Design review of an antibody Fv against a ParE-like toxin

The target is the type II toxin-antitoxin system ParE-like toxin domain-containing protein from the Patescibacteria group.

Target sequence: MSEPENASYQIVTIPVSRQALKKLPLRIRKHLISAMEILKTDPYQTEELQPPWSGFRSLHSKYQNTQYRIVYEVDKTNSRVIIRYAATRENFYRDLRHLHLKPLVKNETSG

Starting Fv, numbered sequentially along each chain: VH: QVQLQQSGPELVRPGASVKMSCKASGYNFENYRIHWVKQRPGQALEWIGMIYPQHDIDTLNQKFRGKATLNVDKSSNTAYMQLSSLTSEDSAVYYCARGGHFIDYWGQGTTLTVSS VL: DIQMTQSPASLSASVGETVTITCRASENIGNRLTWYQQKQGKSPQLLVYNANNLAEGVPSRFSGSGSGTQFSLKINSLQPEDFGGYFCQHSAKYPWTFGGGTKLEVK

All structures and binding effects here are model predictions, so experiments might show something different.

Introduced together, heavy-chain Arg33→Trp and Ile57→Leu and light-chain Arg32→Lys and Tyr49→Asp severely compromise predicted affinity. In the starting design, the two arginines pair with target Asp42 and Glu5 respectively, Ile57 rests against target Ala35, Ile38 and Leu59, and Tyr49 has no steady contact. The variant cannot be placed reliably on the target, and no single substitution can be blamed. The starting design remains the template, the design on which variants are built.

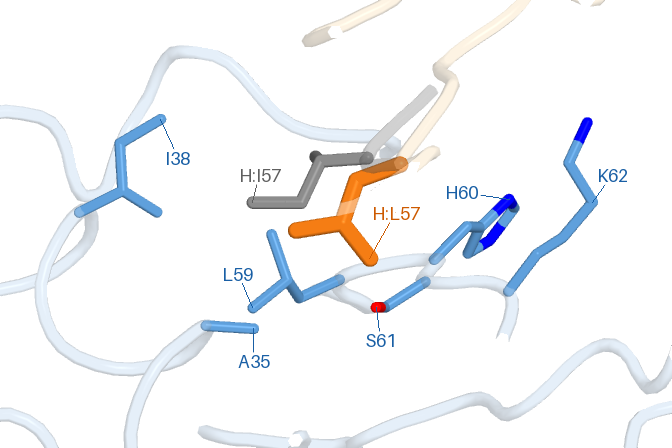
Heavy-chain Ile57→Leu, overlaid on the earlier pose near target Ala35, Ile38 and Leu59, with the old side chain gray, the new orange and the target's residues blue. Here and below, any dashes link polar atoms that lie close in one sampled model; the text goes by what most predictions agree on, which may be fewer bonds.

With heavy-chain His55→Thr alone, the modelled hold on the target is far looser. His55 lies against target Ser34 and Ala35 and makes backbone hydrogen bonds with His31 and Ser61. Threonine leaves no dependable binding geometry, perhaps because its short, branched side chain cannot replace the ring.

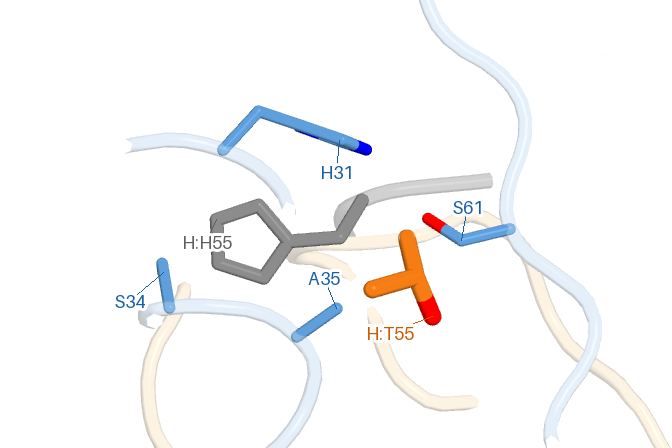
Heavy-chain His55→Thr beside target His31, Ser34, Ala35 and Ser61.

Built from the template, the heavy-chain Asp58→Thr variant is predicted to be the stronger binder, and it becomes the template. Both residues make the same backbone-to-backbone hydrogen bond with target His60. Elsewhere, heavy-chain Phe102 gains contact with target Ser2, while heavy-chain Leu70 loses a bond to target Lys62. Threonine favors extended backbones, so it may better support pairing with this target strand.

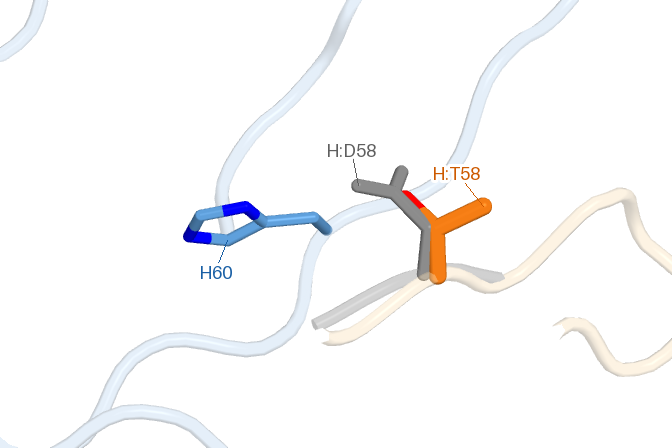
Heavy-chain Asp58→Thr opposite target His60.

For heavy-chain Asp56→Glu, the computed verdict is neutral, and the template stands. Glutamate keeps the backbone bond and packing with target Lys62 but loses the salt bridge, and heavy-chain Phe102 leaves target Met1 and Ser2. These lost contacts seem to matter little.

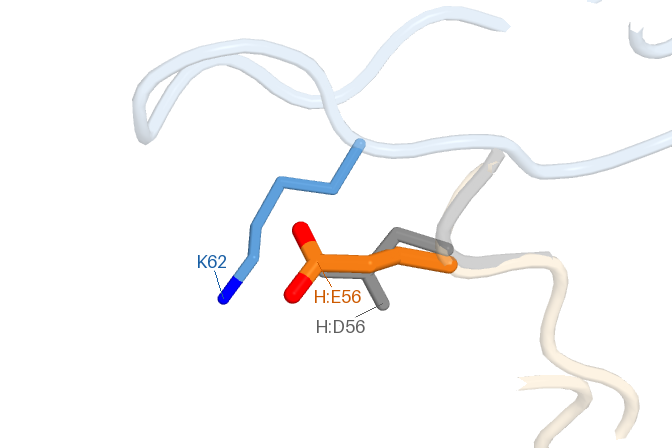
Heavy-chain Asp56→Glu beside target Lys62.

Pairing heavy-chain Asp56→Glu with His101→Arg conserves predicted affinity, and neither is adopted. This time Glu56 retains the salt bridge to target Lys62. Position 101 exchanges contacts with target Ser2, Pro4 and Asp42 for a salt bridge to Glu5, apparently an even trade.

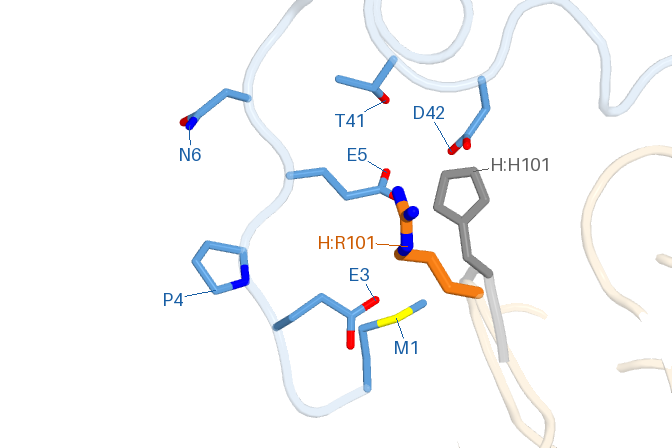
Heavy-chain His101→Arg near target Pro4, Glu5 and Asp42.

With heavy-chain Tyr52→Leu, Ile57→Asn, Phe102→Leu and Asp104→Met, the expected hold is much looser, and no reliable complex emerges. Tyr52 and Ile57 both cover target Ile38 in the template, while Phe102 and, faintly, Asp104 meet the target's first two residues. Putting polar asparagine against a hydrophobic patch is a plausible cause, though it is not isolated.

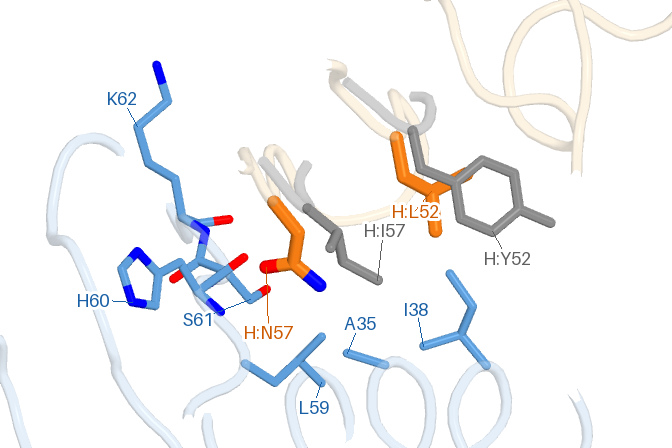
Heavy-chain Ile57→Asn and Tyr52→Leu, overlaid on the earlier pose near target Ala35, Ile38 and Leu59.

The variant carrying heavy-chain Arg33→Tyr and Gly100→Ile is predicted to be a far stronger binder and becomes the template. Arg33 forms salt bridges with target Glu3 and Asp42 and leans on Ile38, whereas Tyr33 only grazes Ile38. Ile100 gives up glycine's backbone bond to target Ser2 and finds no steady partner. These local losses do not explain the gain. The interface may settle better as a whole, since heavy-chain His55, Leu60 and Gln62 gain hydrogen bonds to target Ser34, Glu47 and Gln50 respectively.

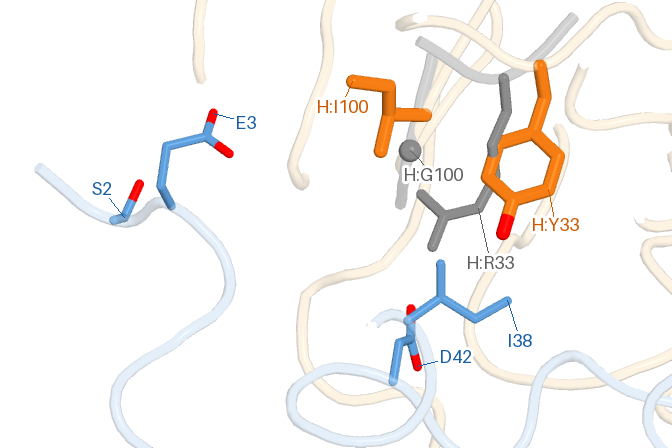
Heavy-chain Arg33→Tyr and Gly100→Ile with target Ser2, Glu3, Ile38 and Asp42.

For heavy-chain Ile57→Leu with light-chain Asn31→His, Ser91→Phe and Tyr94→Asn, the computed verdict is strongly destabilizing, with no trustworthy placement. In the template, Asn31 has no steady partner, Ser91 makes a backbone hydrogen bond with target Gln45, and Tyr94 runs along target Tyr44 to Glu47. A bulky phenylalanine could crowd that loop, or leucine could fit the hydrophobic patch poorly.

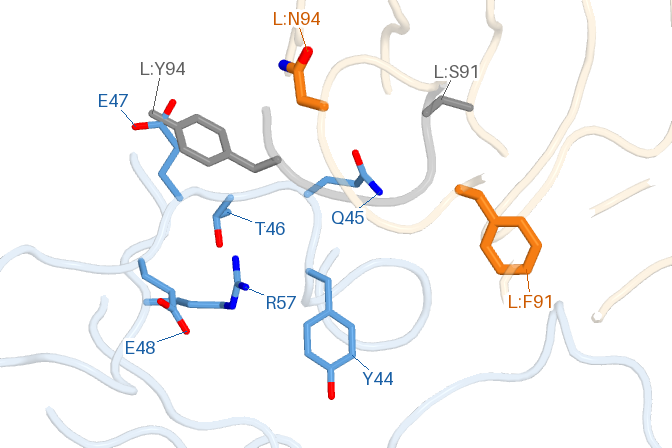
Light-chain Tyr94→Asn and Ser91→Phe along target Tyr44 to Glu48.

Heavy-chain Asp56→Glu and light-chain Lys93→Arg together leave predicted affinity about the same, so the template is unchanged. Both preserve charge and contacts: Glu56 still pairs with target Lys62, and Arg93 lies against target Tyr44 as the lysine does.

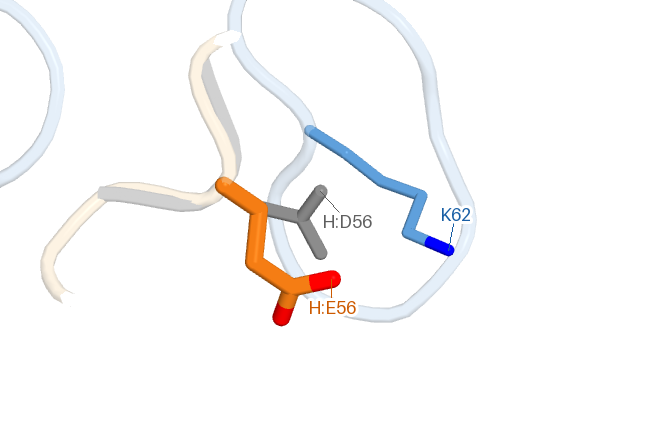
Heavy-chain Asp56→Glu next to target Lys62.

With light-chain Arg32→Glu alone, the modelled hold is far looser, and the binder has no clear position on the target. In the current template, Arg32 forms a salt bridge with target Asp42. Reversing the charge probably turns that attraction into repulsion.

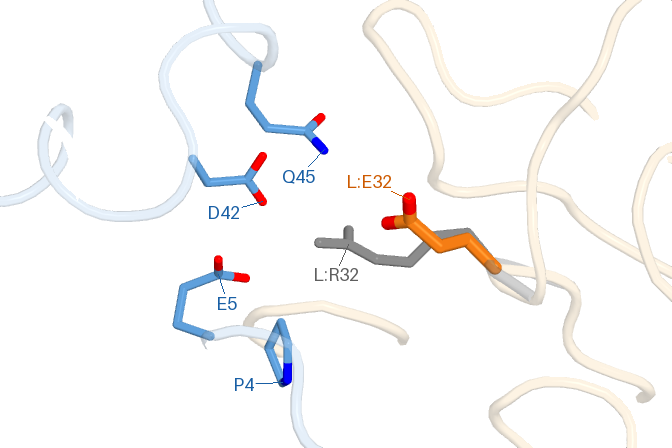
Light-chain Arg32→Glu, overlaid on the earlier pose near target Glu5, Asp42 and Gln45.

The variant combining heavy-chain Tyr33→Arg and light-chain Lys93→Arg is predicted to be a much weaker binder. Arg93 keeps its contact with target Tyr44. The restored Arg33 meets target Ile38 and pairs with Asp42, while light-chain Arg32 loses its own bridge to that aspartate. Because Lys93→Arg is tolerated in an earlier variant, the reversion is the likelier cause, possibly by displacing a better-placed partner of Asp42.

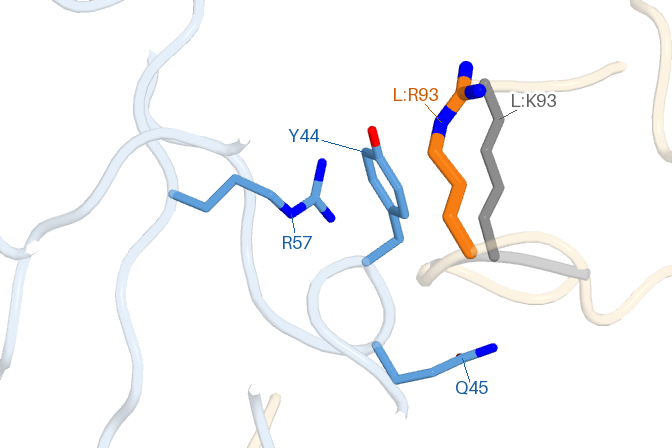
Light-chain Lys93→Arg near target Tyr44, Gln45 and Arg57.

For heavy-chain Met50→Tyr, His55→Ser and Thr58→His with light-chain Lys93→Asn, the computed verdict is heavily destabilizing, and the complex is unresolved. In the template, Met50 brushes target Gln45, His55 sits on the target helix, Thr58 pairs with target His60, and Lys93 meets target Tyr44. Losing the histidine ring is a reasonable suspect, given His55→Thr, but the other substitutions may contribute.

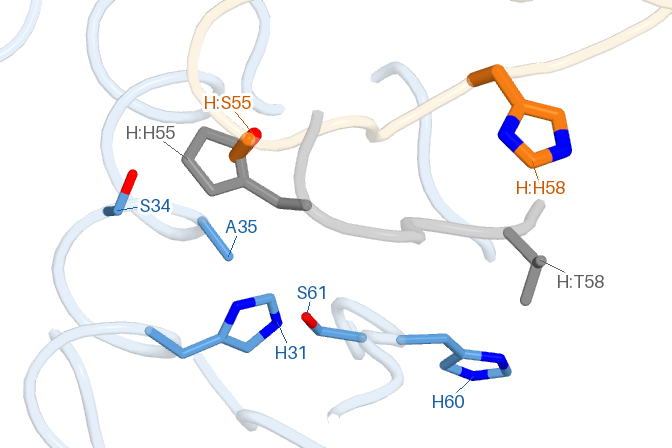
Heavy-chain His55→Ser and Thr58→His with target His31, Ser34, Ala35 and His60.

Introducing heavy-chain Ile57→Leu and Thr59→Ile with light-chain Asn50→Val and Ala92→Val sharply reduces predicted affinity and leaves no credible bound structure. The original residues touch, in order, the target's hydrophobic patch, Thr46, Ser2 (only lightly) and Gln45. Ile57→Leu again accompanies a large loss, hinting that shape matters as well as hydrophobicity, though it is not tested alone.

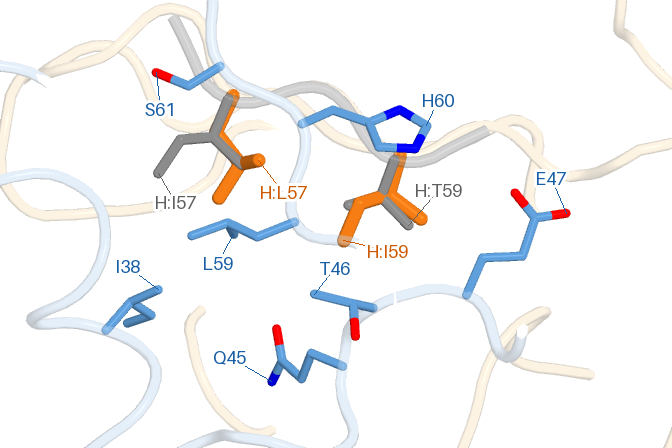
Heavy-chain Ile57→Leu and Thr59→Ile near target Ile38, Thr46 and Leu59.

With heavy-chain His55→Asn and light-chain Tyr94→Ser, the expected hold is far looser, and the new contacts cannot be assigned. Two rings disappear at once, the histidine from target Ser34 and Ala35 and the tyrosine from target Gln45 to Glu47. Asparagine can mimic some of histidine's hydrogen bonding but may cover too little of the helix.

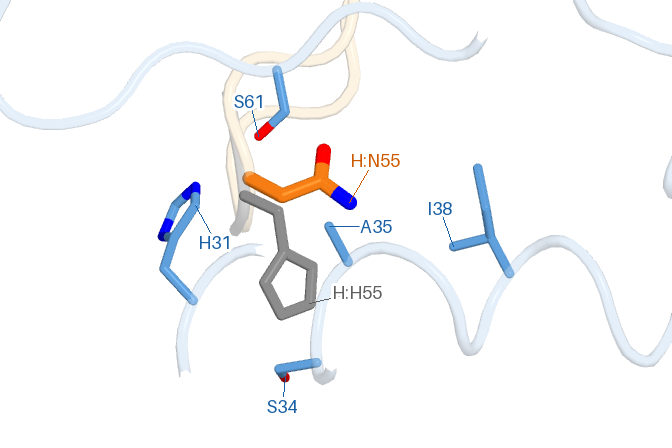
Heavy-chain His55→Asn, overlaid on the earlier pose near target His31, Ser34 and Ala35.

The variant with heavy-chain Gln54→Lys, Asp56→Glu and His101→Arg and light-chain Tyr94→Ser is predicted to be the stronger binder, and all four enter the template. Position 54 has no steady contact before or after, and Glu56 preserves the interactions with target Lys62. Position 101 trades contact with target Pro4 for a salt bridge to Asp42, whereas in the earlier neutral variant its arginine reaches Glu5. Ser94 gives up target Thr46 and Glu47 but keeps the backbone bond to Tyr44 and contact with Gln45, which heavy-chain Met50 and Thr59 now also engage.

The added charge at target Asp42 and the closer fit around Gln45 may both help, but the credit cannot be divided. The tolerance of Ser94 here also points to His55→Asn as the main problem in the preceding variant.

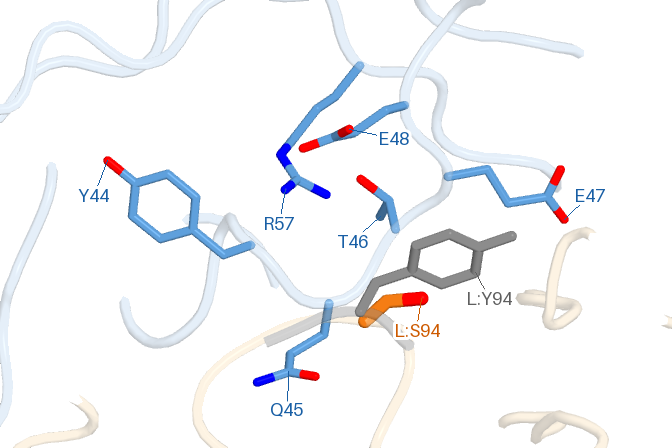
Light-chain Tyr94→Ser along target Tyr44 to Glu48.

For heavy-chain Arg101→His with light-chain Ser94→Asp, the computed verdict is destabilizing. Histidine touches target Pro4 and hydrogen-bonds to Asp42, but the salt bridge is gone. Asp94 keeps serine's contacts and adds target Thr46, yet brings negative charge near target Glu47. Either substitution could worsen the charge match with this acidic loop.

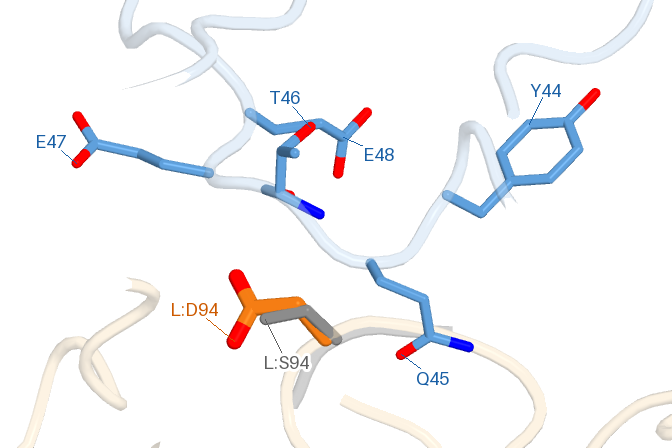
Light-chain Ser94→Asp along target Tyr44 to Glu48.

Introduced together, heavy-chain His55→Arg and Glu56→Gly and light-chain Asn53→Gly and Ser94→Thr greatly compromise predicted affinity, with no dependable complex. Asn53 has no steady contact in the template, and Ser94 meets target Tyr44 and Gln45. The heavy-chain pair seems more suspect, since it removes both the ring on the target helix and the partner of target Lys62.

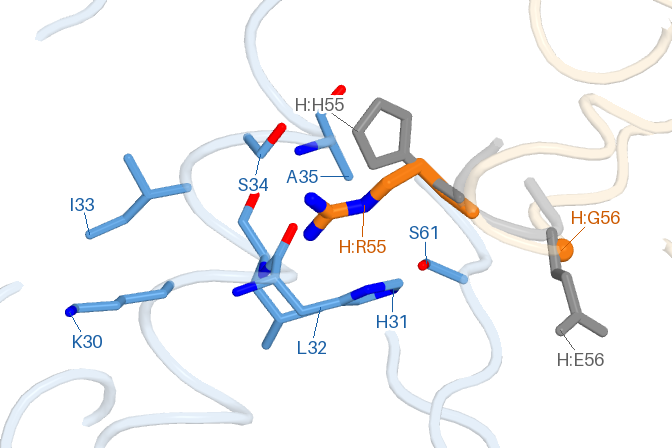
Heavy-chain His55→Arg and Glu56→Gly, overlaid on the earlier pose near target His31, Ser34, Ala35 and Ser61.

The best design is the last template, predicted to bind far better than the start. It carries heavy-chain Arg33→Tyr, Gln54→Lys, Asp56→Glu, Asp58→Thr, Gly100→Ile and His101→Arg, plus light-chain Tyr94→Ser.

Final Fv: VH: QVQLQQSGPELVRPGASVKMSCKASGYNFENYYIHWVKQRPGQALEWIGMIYPKHEITTLNQKFRGKATLNVDKSSNTAYMQLSSLTSEDSAVYYCARGIRFIDYWGQGTTLTVSS VL: DIQMTQSPASLSASVGETVTITCRASENIGNRLTWYQQKQGKSPQLLVYNANNLAEGVPSRFSGSGSGTQFSLKINSLQPEDFGGYFCQHSAKSPWTFGGGTKLEVK

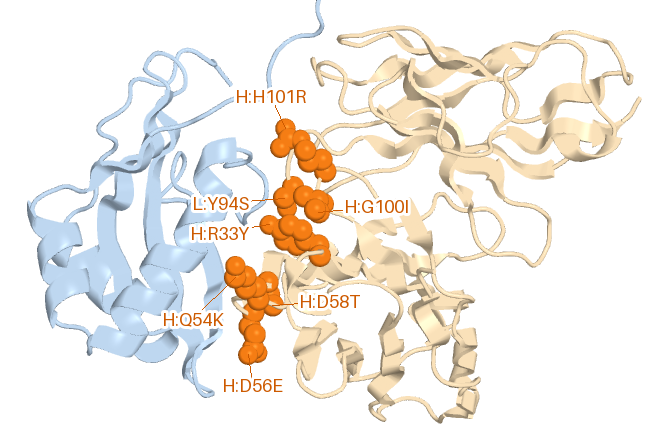
The final complex, with the target pale blue, the binder pale orange and side chains that differ from the start as orange spheres.

The predictions favor a binder whose second heavy-chain recognition loop spans the target's helix and strand. That means histidine at 55 against target Ser34 and Ala35, Tyr52 and Ile57 over target Ile38, threonine rather than aspartate at 58 opposite target His60, and either acidic residue at 56 beside target Lys62. Every variant replacing heavy-chain His55 or Ile57 fares far worse, although only His55 is tested alone.

At the target's acidic loop, they favor arginines at light-chain 32 and probably heavy-chain 101 to meet Asp42, with light-chain 91 to 94 and Trp96 holding target Tyr44 and Gln45, largely through hydrogen bonds. A small serine can suffice at light-chain 94, and tyrosine appears preferable to arginine at heavy-chain 33 despite touching the target less. They argue against negative charge at light-chain 32 and, less certainly, at light-chain 94.